The starting design was an 84-residue helical minibinder, set against a histone deacetylase interacting domain-containing protein from the liverwort Marchantia polymorpha, or possibly just one domain of it. All the structures and outcomes described here came from computation, and none from experiment.

Target sequence: MAPSGSRSSSSCANVEVEEAVEYVQNVKDTLRLMNDEGTFQKFLKIMDGFKKGQLDITDVIVRVKSIFSHYPHLILGFRRFLPESTQFLISVAAAPAA

Starting binder sequence: MSKEERLIAAFEEFDRVFDEYMERTKGVTSTKGKATVNFVIIRYGIAAVAYRDTLASGDEKKMEELEKELKELVAFLRKLMAAM

Modelled complex:
């Protein structure tokens, strides 16, 4: 039997929002530490392209993989925000070229 | 109004409209719909981090730039909801 009705969610959306803020903070902090704020600006530009309808979901994924090619943790963090059916487009094998 | 007060008001409006968007999309089940919602959530994260950093910086030029961006985001969310 379900609990009584005041248990309505602090919904999955609220948790996902907090995770998104943390992810973006981590992206910004990581790239600042590595003196690679140019890549942070590229990330912002990709998300702006999505906002403007210039990039679709696949375009965003491909571009994020490309700009974060040397930052596998940032690629993995982004994958968590994809529907499961699209997560195959991001692999954990994006290690830096030696 | 001060630039800081305008930025705070713009973020409060953005936050309110974003909450409305999240409520209206709770039932979305399609792959495209879910991906769109998740990218909107990441866009919220970008705006929220920028908001915190800009307020902490006291940089009034950045406050003006972010206010403009937040108003554009509100318009974007309203377009998405109108198309539903």
């Amino acid at each position: 039997m379900a609990p009584s009705g005041s248990r309505s969610s602090s919904s999955c959306a609220n948790v996902e929002v907090e995770e998104a803020v943390e992810y973006v903070q981590n992206v910004k902090d990581t790239l600042r530490l590595m003196n690679d704020e140019g890549t942070f600006q590229k990330f912002l530009k990709i998300m702006d392209g999505f906002k403007k309808g210039q990039l679709d979901i696949t375009d965003v994924i491909v571009r994020v993989k490309s700009i974060f090619s040397h930052y596998p943790h940032l690629i993995l963090g982004f994958r968590r925000f994809l529907p499961e059916s699209t997560q195959f487009l991001i692999s954990v094998a994006a290690a830096p070229a030696a | 109004m001060s630039k800081e007060e305008r930025l705070i008001a713009a973020f409060e409006e953005f936050d309110r409209v974003f909450d409305e968007y999240m409520e209206r999309t709770k039932g979305v089940t399609s792959t495209k719909g879910k991906a769109t919602v998740n990218f909107v959530i990441i866009r919220y994260g970008i705006a929220a981090v920028a908001y915190r950093d800009t307020l902490a910086s006291g940089d009034e030029k950045k406050m003006e730039e972010l206010e403009k961006e937040l108003k554009e985001l509100v318009a974007f969310l309203r377009k998405l909801m109108a198309a539903m």

The binder's second helix made most of the contacts. Its F39, I42 and I46 lay along a hydrophobic stretch of the target that included M47, F50, F78 and F81, while its D53 formed a salt bridge with target K28. From the first helix, F18 reached target V17, and from the third, E72 and F76 met target K51.

The first mutant combined T31A and E69Y. On the second helix, T31 had rested against target P83 and hydrogen-bonded to S85, while E69, on the third, had no lasting contact with the target. The modelled interface deteriorated. A31 kept P83 but had no hydroxyl to offer S85, Y69 found no partner, and binder I46 lost touch with target F43. The missing hydrogen bond was a plausible cause, though the edits were not tested apart.

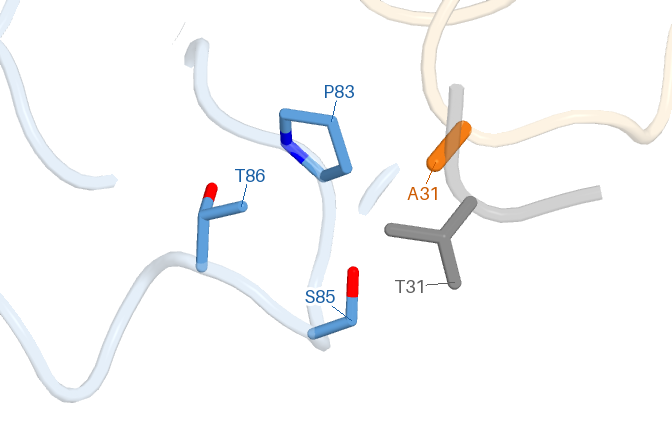
T31A is shown beside P83, S85 and T86, with the old side chain gray, the new one orange and target residues blue, as in every close-up. The close-ups each come from a single predicted structure, whose polar contacts are dashed; the discussion ignores those that don't recur across predictions.

Next came A48Q and V49L, neighbors on the second helix. A48 had only grazed target V21, and V49 had leaned on V24 and Q25. This mutant also had a poorer modelled interface than the start. Q48 still just brushed V21, L49 added V21 to its partners, and binder R43 was no longer close to the like charge of target K51. These changes looked harmless or helpful, so the contacts did not explain the decline.

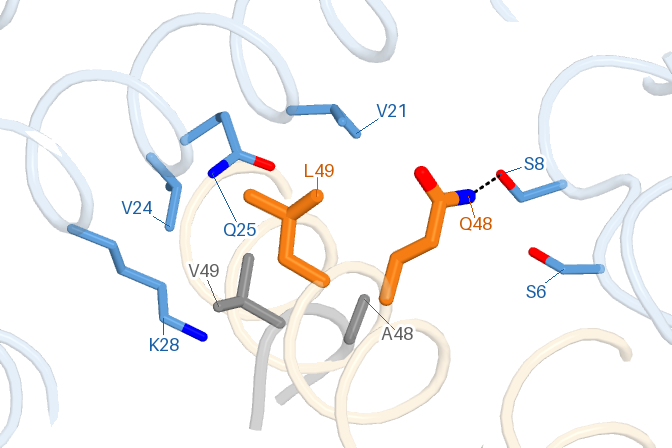
V49L and A48Q are shown with target residues including V21, V24, Q25 and K28.

F39L was paired with V49I. F39 had filled a hydrophobic pocket lined by target M47, F50, I57, V60, F78 and L82, and V49 had touched V24 and Q25. The modelled interface was essentially unchanged, and the start remained the running best. L39 reached all of the pocket except L82, while I49 picked up V21. Both sites seemed to tolerate another hydrophobic residue, although a small gain and loss could have cancelled.

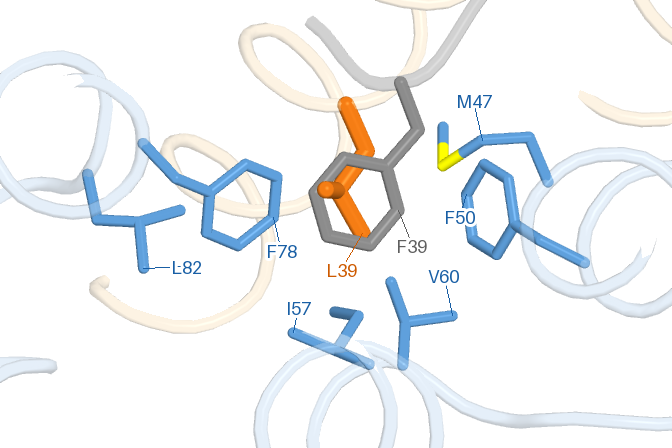
F39L is shown among target M47, F50, I57, V60, F78 and L82.

Another mutant carried I46K and F76Y. I46 had nestled among target V24, F43, L44 and M47, and F76 had lain against K51. The modelled interface deteriorated sharply, to the point that the binder could not be placed reliably. Burying a charged lysine among nonpolar side chains is costly, which made I46K a likelier culprit than the hydroxyl added at 76.

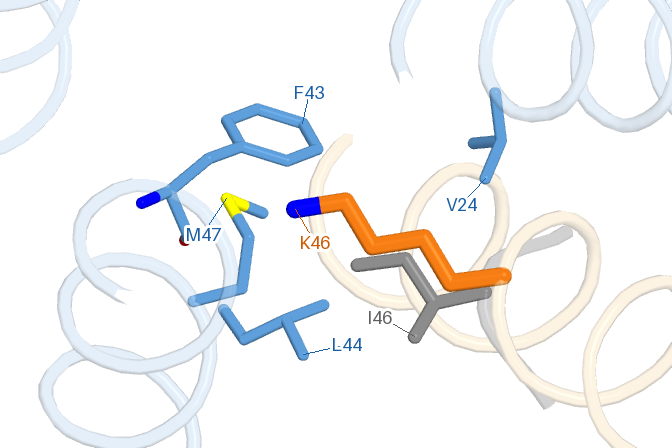
I46K is shown near target V24, F43, L44 and M47, with the mutant overlaid on the earlier design's pose.

K34N and I42G both altered the second helix. K34 had skimmed target P83, whereas I42 had pressed into M47, F78 and F81. A large deterioration of the modelled interface followed. N34 held no contact and G42 only brushed A20. Binder F39 gained target K51 but lost V60, and binder T31 and A35 lost P83 and I57, respectively. Glycine probably left a hollow in the hydrophobic core of the interface and may have loosened the helix too.

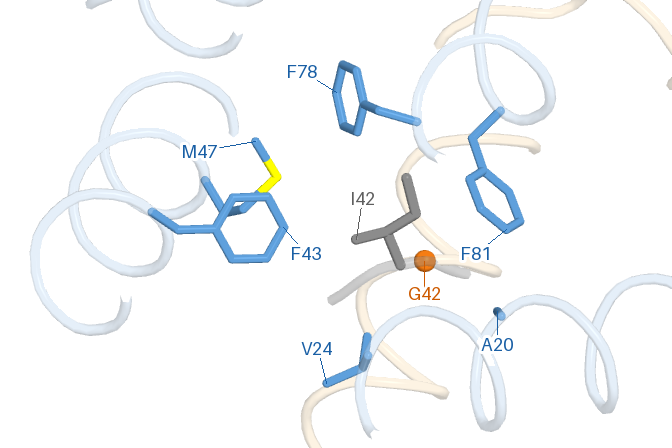
I42G is shown with target A20, V24, F43, M47, F78 and F81.

In the mutant with F18E and A35K, the replaced residues had been touching target V17 (F18) and I57 and P83 (A35). Here the modelled interface was much worse. E18 hardly reached V17. K35 kept both partners, but binder T31 slipped off P83, and F39 lost V60 and F78 while gaining K51. Both edits put charge against nonpolar surface, and the long lysine may have wedged the helix away from the pocket.

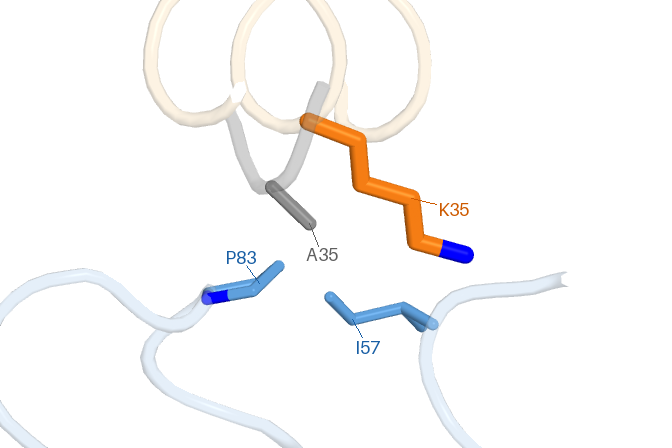
A35K is shown next to target I57 and P83.

D53Q and F76L changed the salt-bridge partner of target K28 and the ring that lay against target K51. The modelled interface deteriorated greatly. Q53 still hydrogen-bonded to K28 but without the attraction of opposite charges, and L76 made no consistent contact. Either loss could have mattered, as the mutant weakened a hold on each side of the hydrophobic stretch.

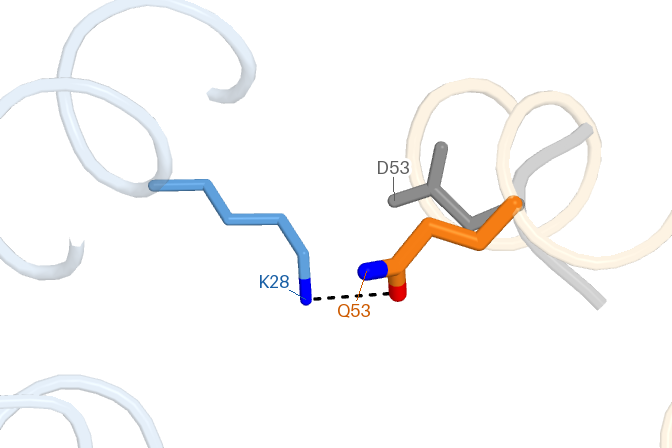
D53Q is shown with target K28.

I42G was then tried with E72P. I42 had sat against target M47, F78 and F81, and E72 had formed a salt bridge with K51. The result was a far poorer modelled interface, with no dependable placement of the binder. Besides stripping the side chain from 42, this mutant removed a charge pair and put proline into the third helix. That both I42G mutants fared so badly suggested a need for bulk at 42.

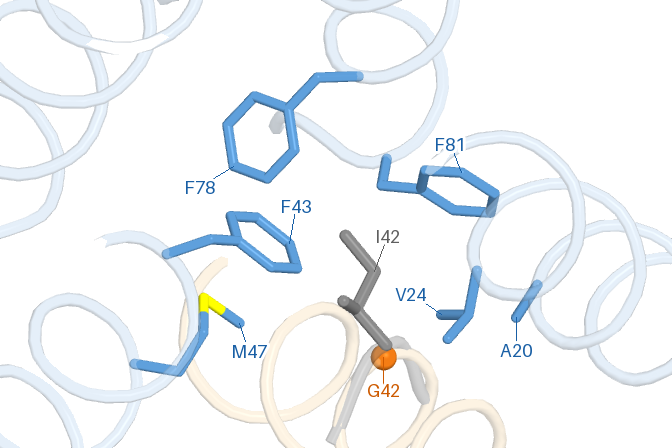
I42G is shown amid target residues including M47, F78 and F81.

The next mutant joined F39L to F76W. F39 had occupied the pocket around target M47, F50 and F78, and F76 had touched only K51. The modelled interface improved greatly, and this became the running best. L39 again kept the pocket apart from L82. W76 lay against both F50 and K51 and hydrogen-bonded to the K51 backbone, while binder R43 was no longer near that lysine. Tryptophan offers a broader ring and an NH donor that phenylalanine lacks. Since F39L had made little difference alongside V49I, W76 probably supplied much of the gain, though the two edits may have cooperated.

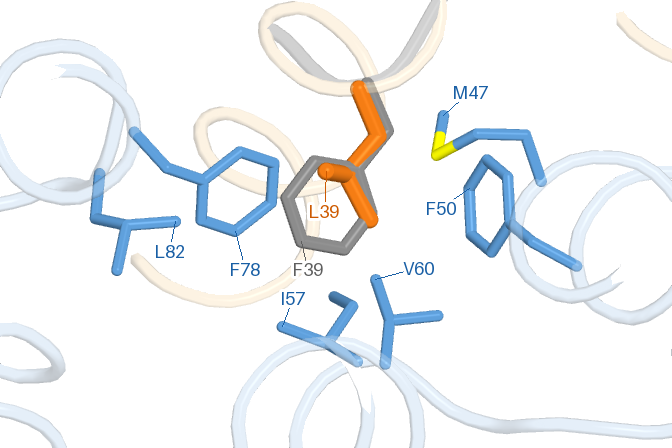
F39L is shown in the pocket of target M47, F50, I57, V60, F78 and L82.

On that new background, L73W and W76Q were made together in the third helix. L73 had grazed target K51, and W76 had engaged F50 and K51. The modelled interface fell far below the running best. W73 still only grazed K51, and Q76 touched it without keeping F50 or the backbone hydrogen bond. Binder R43 returned to the vicinity of K51, and A48 gained target V21. A tryptophan one turn away apparently could not stand in for the one at 76.

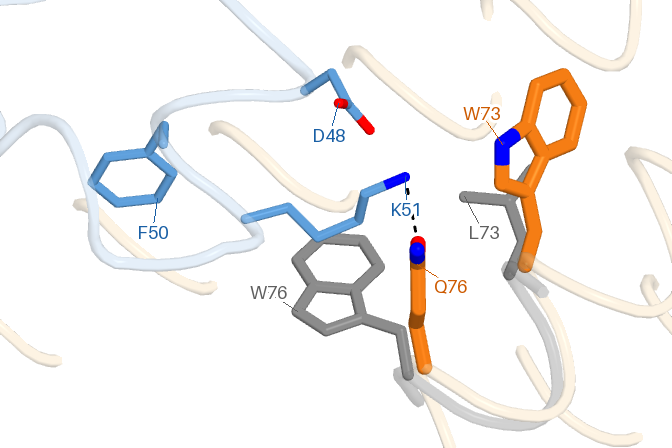
W76Q and L73W are shown with target D48, F50 and K51.

M22N came with L39F, which restored the original residue at 39. M22, on the first helix, had no regular target contact, and L39 had touched M47, F50, I57, V60 and F78. This pair made the modelled interface much worse. N22 stayed out of contact, and F39 regained L82 but lost M47 and I57. Binder I46 lost M47, W76 lost its hydrogen bond and R43 again approached target K51, although K34 and I42 gained P83 and F43, respectively. Leucine may have let W76 seat better, but asparagine at 22 could also have disturbed the binder's own fold.

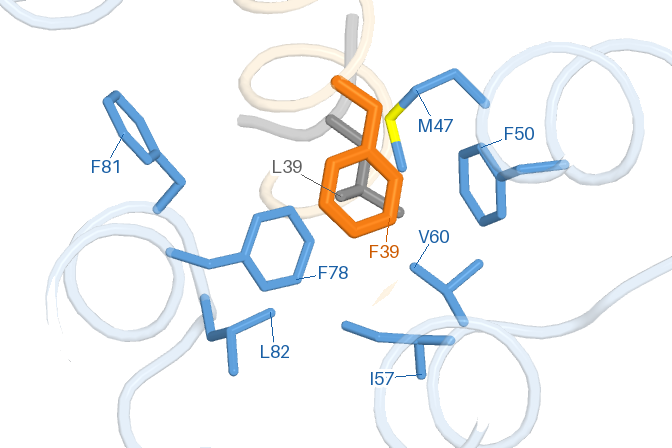
L39F is shown among target residues including M47, F50, I57, F78 and L82.

D19Y and N38G followed. D19, on the first helix, had brushed target S6 and R7, while N38 had rested on F81 and hydrogen-bonded to its backbone. The modelled interface improved, making this mutant the running best. Y19 settled against V17, and G38 kept only a glancing contact with F81. Binder I41 traded V17 for F81, K32 reached I57, and K34 drew closer to P83. The new ring may have covered nonpolar surface while glycine let the helix settle, together outweighing the lost hydrogen bond, but neither edit was isolated.

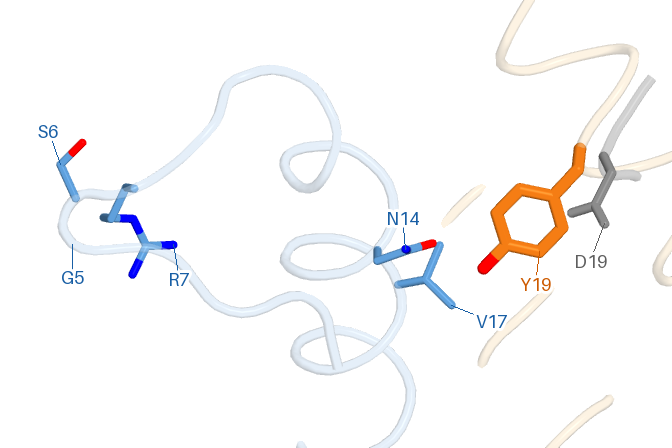
D19Y is shown with target G5, S6, R7, N14 and V17.

L39W and G45W were then made in the second helix. L39 had contacted target M47, F50, V60 and F78, and G45 had lain lightly against A20, V21 and V24. The modelled interface deteriorated severely, leaving no trustworthy arrangement of the two proteins. Crowding was the likely reason: the pocket at 39 had accepted leucine and phenylalanine but might not fit tryptophan, and there was probably little room at 45.

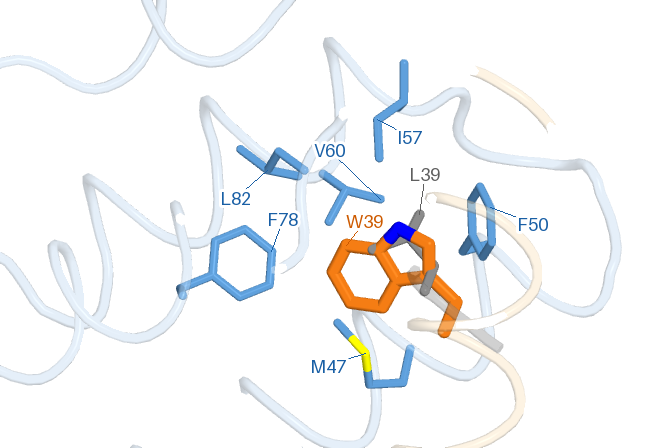
L39W is shown with target M47, F50, I57, V60, F78 and L82.

T36I was combined with V49I. T36 had been touching target F50, and V49 had been touching V24 and Q25. The modelled interface neither improved nor deteriorated appreciably, so the running best stood. I36 added I57 and I49 added V21. As in the earlier mutants at 49, reaching more of the target did not by itself bring a better prediction.

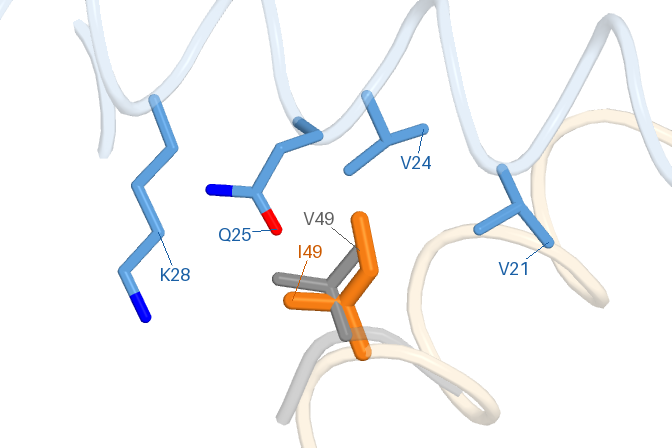
V49I is shown beside target V21, V24, Q25 and K28.

A further mutant brought together Y19W and I42K. Y19 had covered target V17, and I42 had been enclosed by M47, F78 and F81. The modelled interface suffered badly, and the binder's position became uncertain. Y19W exchanged one aromatic residue for another, so suspicion fell mainly on the charge introduced at 42. Together with the glycine mutants, this suggested that the site needed a side chain both substantial and nonpolar.

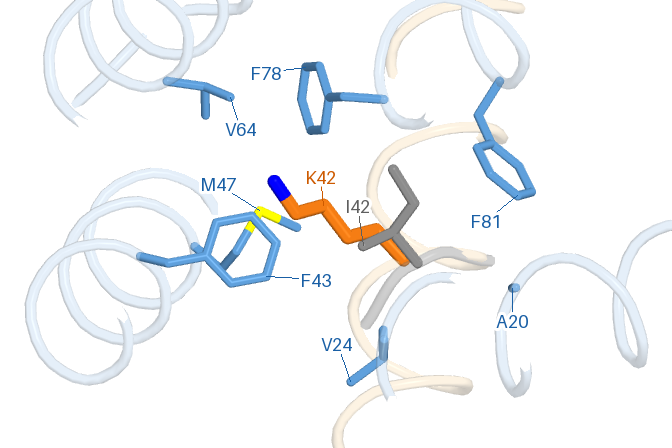
I42K is shown near target residues including M47, F78 and F81, with the mutant overlaid on the earlier design's pose.

K32Q and V49P lay toward opposite ends of the second helix, where K32 had leaned on target I57 and V49 on V24 and Q25. The modelled interface stayed about level, and the edits were not kept. Q32 only skimmed I57, and P49 only skimmed V21. Binder I42 gained F43, I46 lost M47, and W76 lost its hydrogen bond. The contacts did not explain this tolerance, but it cautioned against treating that hydrogen bond as the whole value of W76.

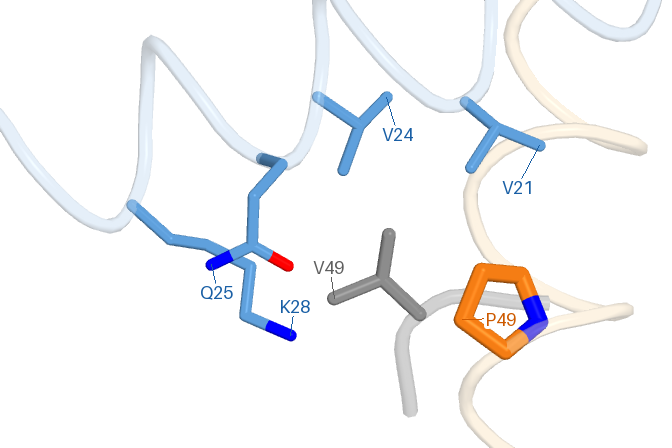
V49P is shown with target V21, V24, Q25 and K28.

K32E was tested with E72Q. K32 had rested on target I57, and E72 had paired with K51. Little changed in the modelled interface, and the running best stayed in place. E32 and Q72 retained only slight contact with those partners, while binder R52 formed a hydrogen bond to target Q25. The salt bridge at 72 appeared dispensable here, unless the new hydrogen bond made up for it.

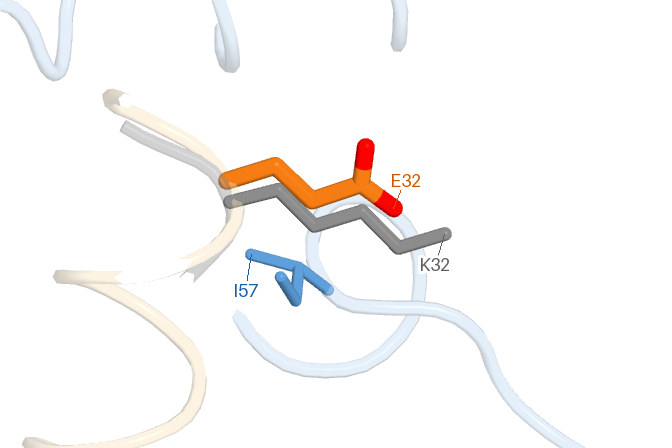
K32E is shown next to target I57.

The best design overall carried F39L and F76W from one step and D19Y and N38G from another. Its interface was predicted with confidence and was far better in the model than that of the start.

Final binder sequence: MSKEERLIAAFEEFDRVFYEYMERTKGVTSTKGKATVGLVIIRYGIAAVAYRDTLASGDEKKMEELEKELKELVAWLRKLMAAM

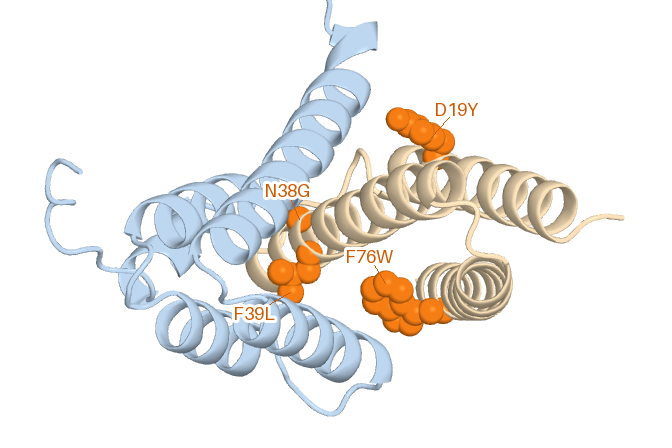
The whole final complex is shown with the target pale blue, the binder pale orange and the side chains that differ from the start as orange spheres.

For this target, the predictions favored a helix presenting medium-sized hydrophobic side chains: leucine at binder position 39 for the pocket around target F50 and F78, isoleucine at 42 against M47, F78 and F81, and isoleucine at 46 against V24, F43, L44 and M47. Beside that core, they favored tryptophan at 76 against target F50 and K51, and tyrosine at 19 over V17 in combination with glycine at 38. Binder F18, T31, A35 and D53 also looked worth keeping, with T31 bonding to target S85 and D53 pairing with K28, although each was changed only in company with another edit.

Binder positions 32, 36, 49 and 72 accepted some substitutions without predicted benefit. The predictions disfavored mutants with lysine at 42 or 46, glycine at 42, charges at 18 and 35, tryptophans at 39 and 45, or a non-aromatic residue at 76. In the model, this target rewarded a snug, uncharged core with aromatic residues at its flanks.